The target is a PepSY domain-containing protein from Nitratireductor, and the sequence used here may be just one domain of it. The site is a stretch of strands flanked by loops and a helix, where exposed backbone and hydrophobic side chains lie among charged ones. The binder is an antibody Fv, with residues numbered sequentially along each chain rather than by an antibody scheme. All structures are predicted, and every change in binding is computed from them rather than measured.

Target sequence: MLRKAFSTSHLALLAMALPAIAQSTDPAWLDQVAQEIAAAEQCEVGYFIKVREYELGGRRVYEARVQCVDGRQFDASRAEPDPTFSFAACEVRVC

Starting design: VH: DVQLQESGPGLVKPSQSLSLTCSVTGYSITRPGYWNWIRQFPGNKLEWMGYITNVGLTVYNPSLKNRVSITRDTSKNQFFLKLNSVTAEDTARYYCTRLYIGFAYWGQGTLVTVSA VL: DIVMTQSQKFMSTSVGDRVSITCKASQNVDEGLAWYQQKPGQSPKLLIYSITERYTGVPDRFTGSGSGTDFTLTINNMKSEDLADYFCQQSDQTPLTFGAGTKLELK

In silico complex, binder last:
């Protein structure tokens, strides 16, 4: 008679409700920047001052300058095949 | 797809307050991006009025700071403009916009006329 | 406040022309410079961000250039659909500010 029916399956289903997508024409790699800089630097992204994407030597390069809501700014960079961004703090107007 | 839509009264009497709502669909106003009010006067001049950040902090244009307030309701995914003590010089088309990589998403704008 | 100056309010042009619209900032705005197109009865549309980067769907005949305080939007091979008002805008410092606009007109 053990109905584990309450299995916590509901919790898993709720977690999977996360696929609500941000439908926009913004470059999708900016979401990756926002997630990674929050973890690495505790920066909540507000907006981007620079967003640049180009090829160098056959590899895709991504560059951004991030404005955090707390006032800090960072340069973010990634070149494929690297899977993640590197962040360098910058002083206002020095980057 | 991110969409913004302004709503509110189109006619306001002098000395009263102007109140506008921006309804946002397709993107949470708590995710990255600053939420702005920008107005356009007759003659096409654009003036940034202020923003509320994705975490609820506000910055106002100093020329308006005693008259303007911007608030939000995250449960409705809306943000609001209140402009006090209006005069005929506040007659403009009012836009809500998102700042992220520039102002890529604008509402269609709502005309507000201040007239007796 | 950073003043954005577009010295020409009107520019007469013809289809097929190369048109350059200038914008000068009163202070260095670094890379926080954008250009917008606005047609009658429409909201502004983002054309260029970060001085040189075309927003999604913007034709490659639009190019941005400049640095620091002096910026140019160039339209190569002008088309009739490009007749509009053009605004520069800086996001380096609050208050965020726009140029007064440049209207392209047919000769």
């Amino acid at each position: 008679m053990l109905r584990k029916a309450f299995s916590t399956s509901h919790l898993a289903l709720l977690a999977m409700a996360l696929p609500a997508i941000a439908q926009s024409t913004d470059p999708a790699w900016l979401d990756q920047v926002a997630q990674e800089i929050a973890a690495a630097e505790q920066c909540e992204v507000g907006y981007f001052i620079k967003v640049r994407e180009y090829e160098l030597g056959g590899r895709r390069v991504y560059e951004a300058r991030v404005q955090c809501v707390d006032g800090r700014q960072f340069d973010a960079s990634r070149a494929e095949p690297d899977p993640t961004f590197s962040f360098a703090a910058c002083e206002v107007r020095v980057c | 797809d991110v969409q913004l839509q302004e709503s509110g009264p189109g006619l306001v009497k002098p000395s009263q307050s102007l109140s506008l709502t921006c309804s946002v669909t397709g993107y949470s106003i708590t995710r990255p991006g600053y939420w702005n009010w920008i107005r356009q006067f007759p003659g096409n001049k654009l003036e940034w009025m202020g923003y509320i950040t994705n975490v609820g902090l506000t910055v106002y244009n100093p020329s308006l700071k005693n008259r303007v307030s911007i608030t939000r309701d995250t449960s409705k995914n809306q943000f609001f403009l209140k402009l006090n003590s209006v005069t005929a010089e506040d007659t403009a088309r009012y836009y809500c916009t998102r700042l992220y990589i520039g102002f890529a998403y604008w509402g269609q704008g709502t005309l507000v006329t201040v007239s007796a | 406040d950073i003043v954005m100056t577009q010295s020409q309010k009107f520019m007469s042009t013809s289809v097929g022309d190369r048109v350059s619209i200038t914008c000068k900032a009163s202070q260095n705005v670094d890379e926080g410079l954008a250009w917008y197109q606005q047609k009658p009865g429409q909201s502004p549309k983002l054309l260029i961000y970060s001085i040189t980067e075309r927003y999604t769907g913007v034709p490659d005949r639009f190019t941005g250039s400049g640095s620091g305080t002096d910026f140019t939007l160039t339209i190569n091979n002008m088309k009739s659909e490009d007749l509009a008002d053009y605004f520069c805008q800086q996001s380096d410092q609050t208050p965020l500010t726009f140029g007064a606009g440049t209207k392209l007109e047919l000769k």

At the outset, the VH loops cover target Gly46, Tyr47 and Phe48, while VL meets the continuation of that strand and several basic residues.

The first candidate puts phenylalanine in place of VH Tyr34 in CDR-H1 and methionine in place of VH Leu99 in CDR-H3. Both original residues rest against target Tyr47, and the tyrosine also touches Gly46 and Val69. The pair is predicted to weaken binding greatly. The new side chains keep the same partners, while VH Pro32 loses target Val45 and VH Thr53 gains target Val69. The missing hydroxyl or the more flexible methionine may spoil the fit, but their effects cannot be separated.

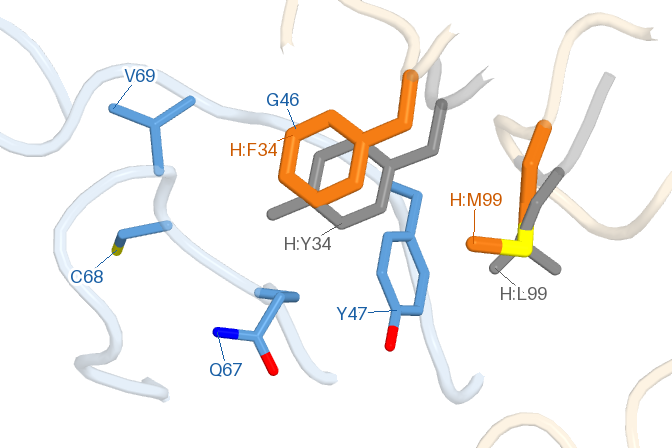
Phenylalanine in place of VH Tyr34 and methionine in place of VH Leu99, with old side chains gray, new ones orange, and target residues including Gly46, Tyr47 and Val69 blue. Dashes in these pictures mark polar contacts in a single prediction; the text follows the consensus of the predictions, so the two can differ.

Next comes asparagine in place of VL Gly32, a CDR-L1 residue that only grazes target Ile49. This is predicted to be helpful, and it becomes the best design so far. The asparagine itself makes no more contact than glycine, but its surroundings change. VL Glu31 gains a salt bridge to target Lys50, VL Tyr49 takes over from VL Ser50 in bonding to the backbone of target Val51, and VH Ile101 trades target Phe48 for Leu30. VL Ser91 loses its hydrogen bond to target Tyr47. The benefit is probably indirect, perhaps from a less flexible loop.

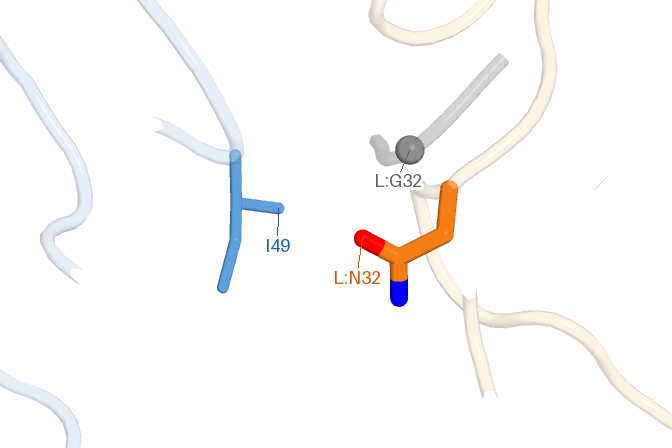
Asparagine in place of VL Gly32, beside target Ile49.

On that design, a candidate combines valine in place of VH Thr53 in CDR-H2 with glycine in place of VL Asn32. The outgoing residues lightly touch target Val69 and Ile49, respectively. Together they are expected to reduce affinity sharply. The valine settles against Val69, but VH Pro32 leaves target Val45, and the recently gained bonds from VL Glu31 and VL Tyr49 disappear. Undoing the asparagine plausibly explains part of the loss, though the valine may contribute.

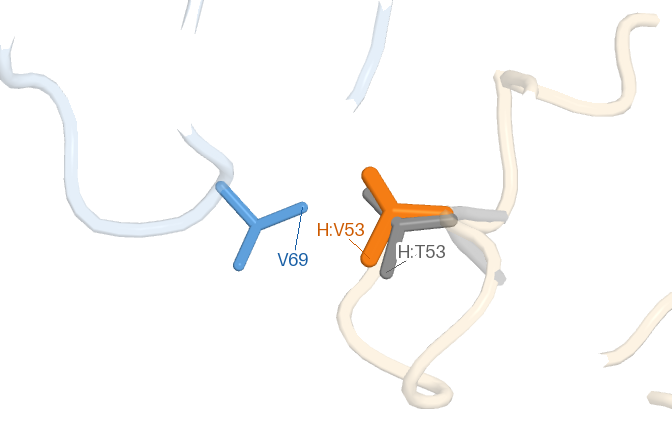
Valine in place of VH Thr53 near target Val69, with the old binder laid onto the new pose.

Another candidate has glycine in place of both VH Arg31 and VL Asn32. The arginine, in CDR-H1, forms a salt bridge with target Asp31, while the asparagine brushes target Ile49. The combination is predicted to be very harmful. VH Gly31 has no stable partner, VH Tyr100 and Ile101 both leave target Leu30, and VH Asn54 loses its hydrogen bond to target Glu44, although a few contacts of the starting design return. Two glycines may loosen their loops, so the broken salt bridge cannot be singled out.

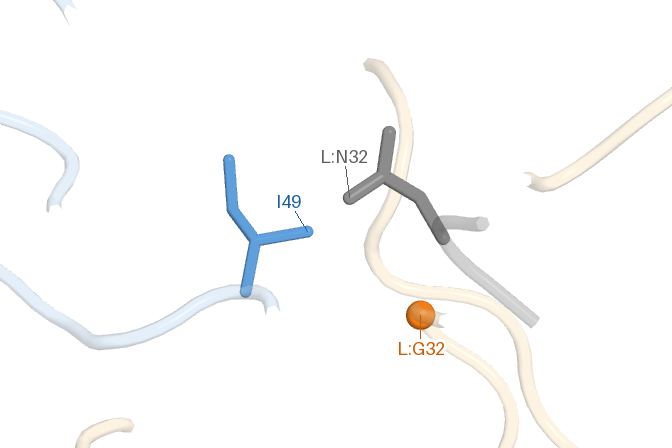
Glycine in place of VL Asn32, next to target Ile49.

Within CDR-H1, lysine in place of VH Arg31 is then paired with alanine in place of VH Gly33. The arginine pairs with target Asp31, and the glycine makes a backbone-to-backbone hydrogen bond with target Gly46. This candidate is predicted to strengthen binding, and both substitutions join VL Asn32 in the best design so far. Alanine keeps the backbone bond, whereas lysine hardly reaches Asp31, suggesting that the salt bridge is dispensable. VL Tyr49 and Glu53 also gain packing against target Lys50. Alanine may steady the loop, but neither substitution is tested alone.

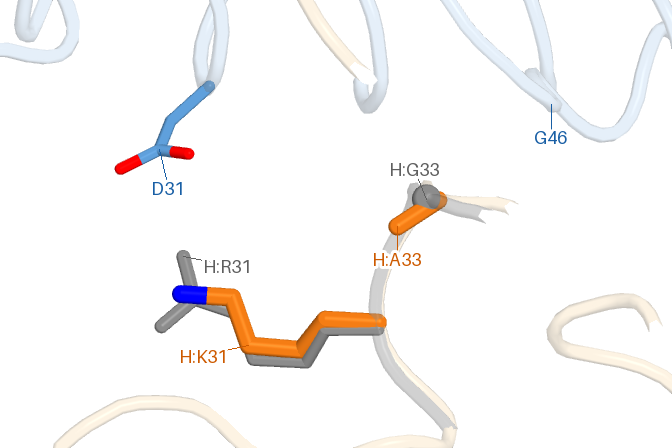
Lysine in place of VH Arg31 and alanine in place of VH Gly33, with target Asp31 and Gly46.

The following candidate carries tryptophan in place of VH Leu57 in CDR-H2 and serine in place of VH Tyr100 in CDR-H3. The leucine skims target Val69. The tyrosine lies against target Asp26, Leu30 and Phe48, and its backbone bonds to that of Phe48. These substitutions are expected to reduce affinity by a wide margin. Tryptophan finds no lasting contact, and serine offers only a hydrogen bond to Asp26. VH Asn54 and Ile101 also lose target Glu44 and Leu30, respectively. Serine is probably too small and polar to replace the ring, although the tryptophan could share the blame.

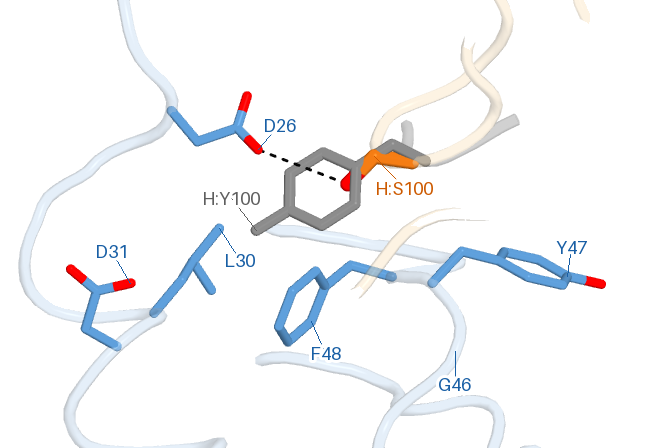
Serine in place of VH Tyr100, among target residues including Asp26, Leu30 and Phe48.

Isoleucine in place of VH Tyr100 is tried alongside phenylalanine in place of VH Tyr34. The former tyrosine covers target Asp26, Leu30 and Phe48, and the latter target Gly46 and Tyr47. Binding is predicted to weaken markedly. Isoleucine retains the backbone bond and packing at Phe48 but misses Asp26 and Leu30, while phenylalanine keeps its neighbors and adds target Val69. Polar links to target Glu44 and Arg65 are lost elsewhere. A branched side chain may be unable to span what a flat ring covers, though the hydroxyl missing from VH position 34 is again a possible cause.

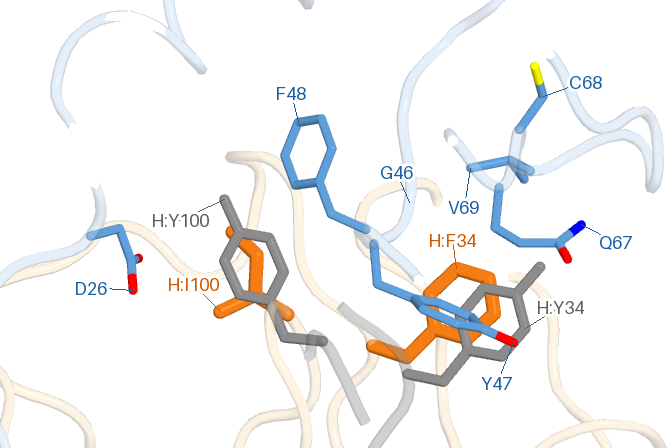
Isoleucine in place of VH Tyr100 and phenylalanine in place of VH Tyr34, with target residues including Asp26, Tyr47, Phe48 and Val69.

On VL, a candidate places lysine in place of Asp30 in CDR-L1 and serine in place of Asp92 in CDR-L3. In the best design so far, the first aspartate just reaches target Cys95 and the second forms a salt bridge with target Arg93. The change is predicted to be harmless but brings no gain, so it is not kept. Lysine leans on target Val92, serine has no steady partner, and VL Glu53 comes away from target Lys50. The salt bridge may be worth little, or the new packing may offset its loss.

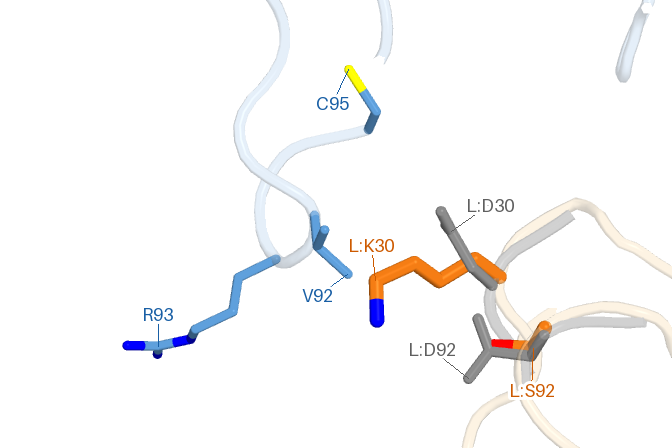
Lysine in place of VL Asp30 and serine in place of VL Asp92, near target Val92, Arg93 and Cys95.

Valine then goes in place of both VH Arg98 and VL Asn32. The arginine, in CDR-H3, makes a salt bridge to target Asp26, and the asparagine has marginal contact with target Ile49. This pairing is predicted to be severely harmful. No reliable pose emerges, so there are no new contacts to interpret. Losing the charge pair, disturbing either loop, or both could be responsible.

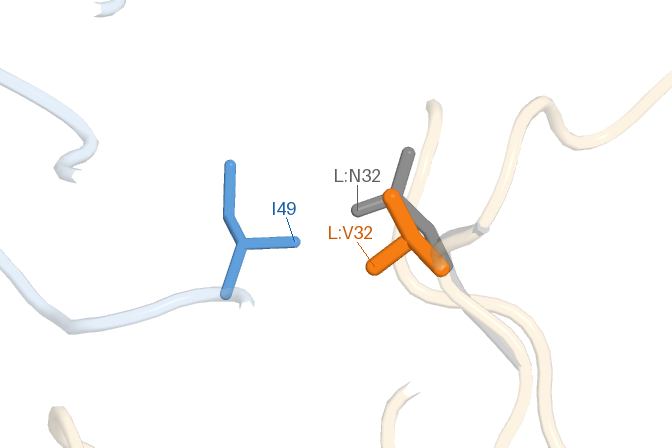
Valine in place of VL Asn32 near target Ile49, with the variant laid onto the earlier design's pose.

Proline in place of VH Val55 alters a CDR-H2 residue that sits against target Glu44 and Val69. Predicted binding stays about level, and the valine remains. Proline touches the same two residues, which suggests that either compact nonpolar side chain serves here.

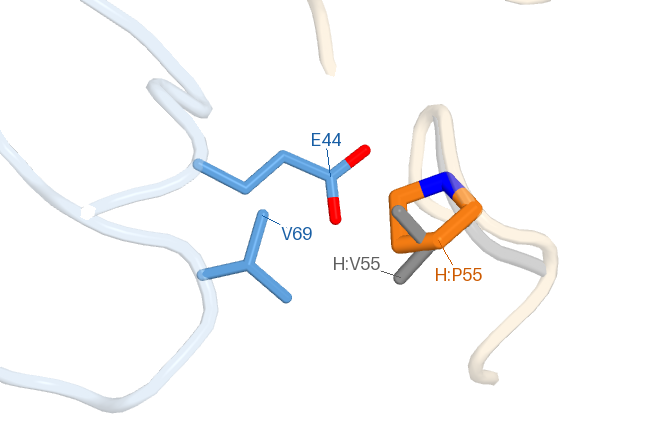
Proline in place of VH Val55, beside target Glu44 and Val69.

Alanine in place of VL Asp92 changes only the residue that pairs with target Arg93. It is expected to leave affinity essentially unchanged and is not adopted. Alanine makes only glancing contact with target Val94 and Cys95. With no second substitution to compensate, the salt bridge appears to contribute little, as is common for charge pairs exposed to water.

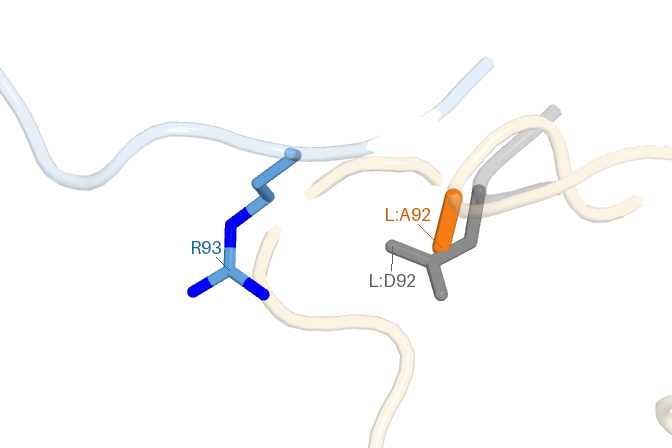
Alanine in place of VL Asp92, with target Arg93.

In the framework, a candidate has methionine in place of VL Tyr49, which lies along target Lys50 and hydrogen-bonds to the backbone of target Val51. The substitution is predicted to be harmless, without displacing the best design so far. Methionine only brushes target Phe48, Ile49 and Lys50, and VL Glu53 loses its packing on Lys50. The contacts do not explain why these losses cost so little.

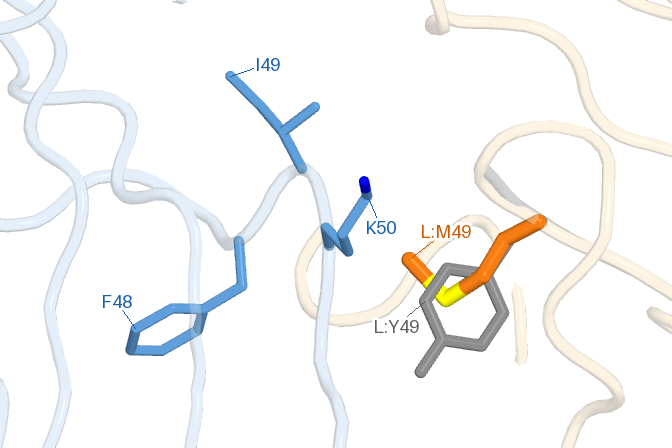
Methionine in place of VL Tyr49 near target Phe48, Ile49 and Lys50, with the old binder laid onto the new pose.

Alanine in place of VH Gly102 and leucine in place of VH Phe103 change two CDR-H3 residues with no consistent target contact. They are predicted to neither strengthen nor weaken binding appreciably, and are left behind. Alanine grazes target Phe48, leucine stays out of contact, and the backbone of VL Asn28 gains a hydrogen bond to target Arg93. These positions probably tolerate modest changes because they engage the target so little.

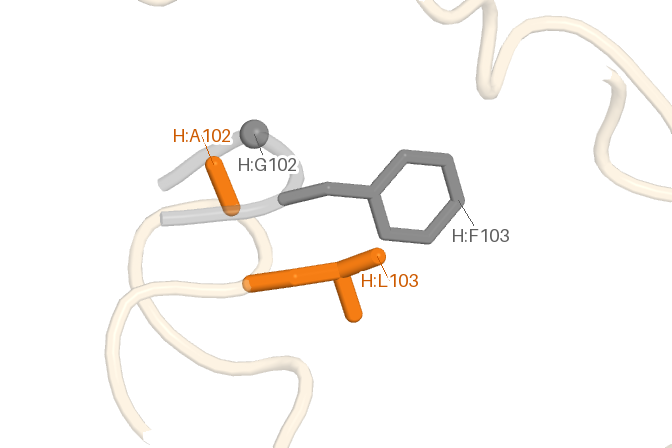
Alanine in place of VH Gly102 and leucine in place of VH Phe103, with no target residue near enough to draw.

Aspartate in place of VH Tyr100 replaces the ring that spans target Asp26, Leu30 and Phe48. On its own, it is expected to reduce affinity greatly. The pose shifts: aspartate touches target Tyr47 and bonds to the Phe48 backbone, while VH Ile101 takes over the backbone pairing and leaves Leu30. VH Arg98 loses its salt bridge to target Asp26, and VH Asn54 its bond to target Glu44. Lost aromatic packing is the likely cause, perhaps compounded by a negative charge near Asp26.

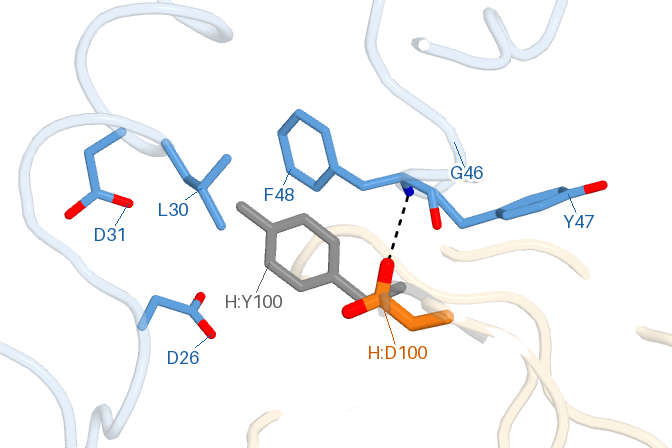
Aspartate in place of VH Tyr100, among target residues including Asp26, Leu30, Tyr47 and Phe48.

Phenylalanine in place of VH Tyr100 is combined with lysine in place of VL Asp92. The tyrosine contacts target Asp26, Leu30 and Phe48, and the aspartate pairs with target Arg93. This candidate is predicted to be harmless, with no advantage to carry forward. Phenylalanine preserves the tyrosine's packing and backbone bond, lysine scarcely touches target Val92, and VL Glu53 slips off target Lys50. The ring therefore seems to matter at VH position 100 much more than its hydroxyl.

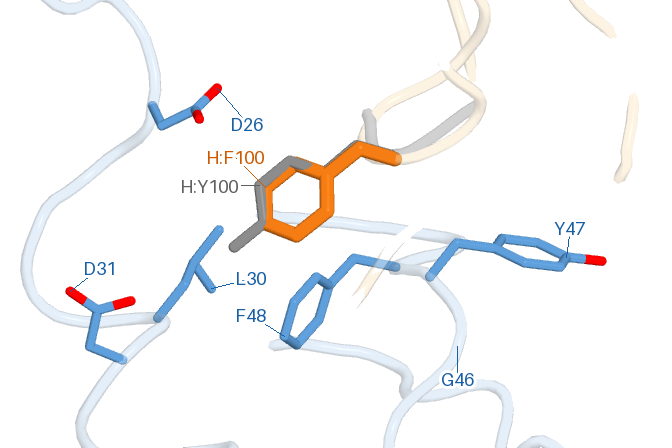
Phenylalanine in place of VH Tyr100, with target residues including Asp26, Leu30 and Phe48.

The best design overall has lysine in place of VH Arg31, alanine in place of VH Gly33 and asparagine in place of VL Gly32. Together these are predicted to strengthen binding greatly over the start, and the interface is modelled with confidence.

Final design: VH: DVQLQESGPGLVKPSQSLSLTCSVTGYSITKPAYWNWIRQFPGNKLEWMGYITNVGLTVYNPSLKNRVSITRDTSKNQFFLKLNSVTAEDTARYYCTRLYIGFAYWGQGTLVTVSA VL: DIVMTQSQKFMSTSVGDRVSITCKASQNVDENLAWYQQKPGQSPKLLIYSITERYTGVPDRFTGSGSGTDFTLTINNMKSEDLADYFCQQSDQTPLTFGAGTKLELK

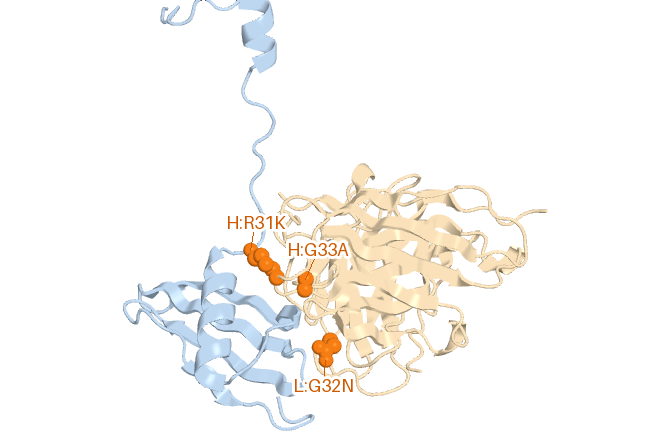
The whole final complex, with the target pale blue, the binder pale orange and the side chains that differ from the start as orange spheres.

The predictions favor a binder that pairs with the target backbone at Gly46 and Phe48 and lays an aromatic ring, tyrosine or phenylalanine at VH position 100, across target Asp26, Leu30 and Phe48. They favor asparagine over glycine at VL position 32, and VH Lys31 with Ala33 as a pair, possibly through loop shape more than direct contact. VH Tyr34 and Leu99 against target Tyr47, and VH Arg98 opposite target Asp26, are prudent to keep, although each is changed only alongside another substitution. The same caution suits VH Asn54, whose bond to target Glu44 vanishes in several poor candidates.

There is more freedom at VH position 55, which accepts valine or proline, at VL position 49, which accepts methionine, and at VL position 92, which needs no negative charge. What the predictions discourage is returning glycine to VL position 32 and, most clearly, giving up the ring at VH position 100.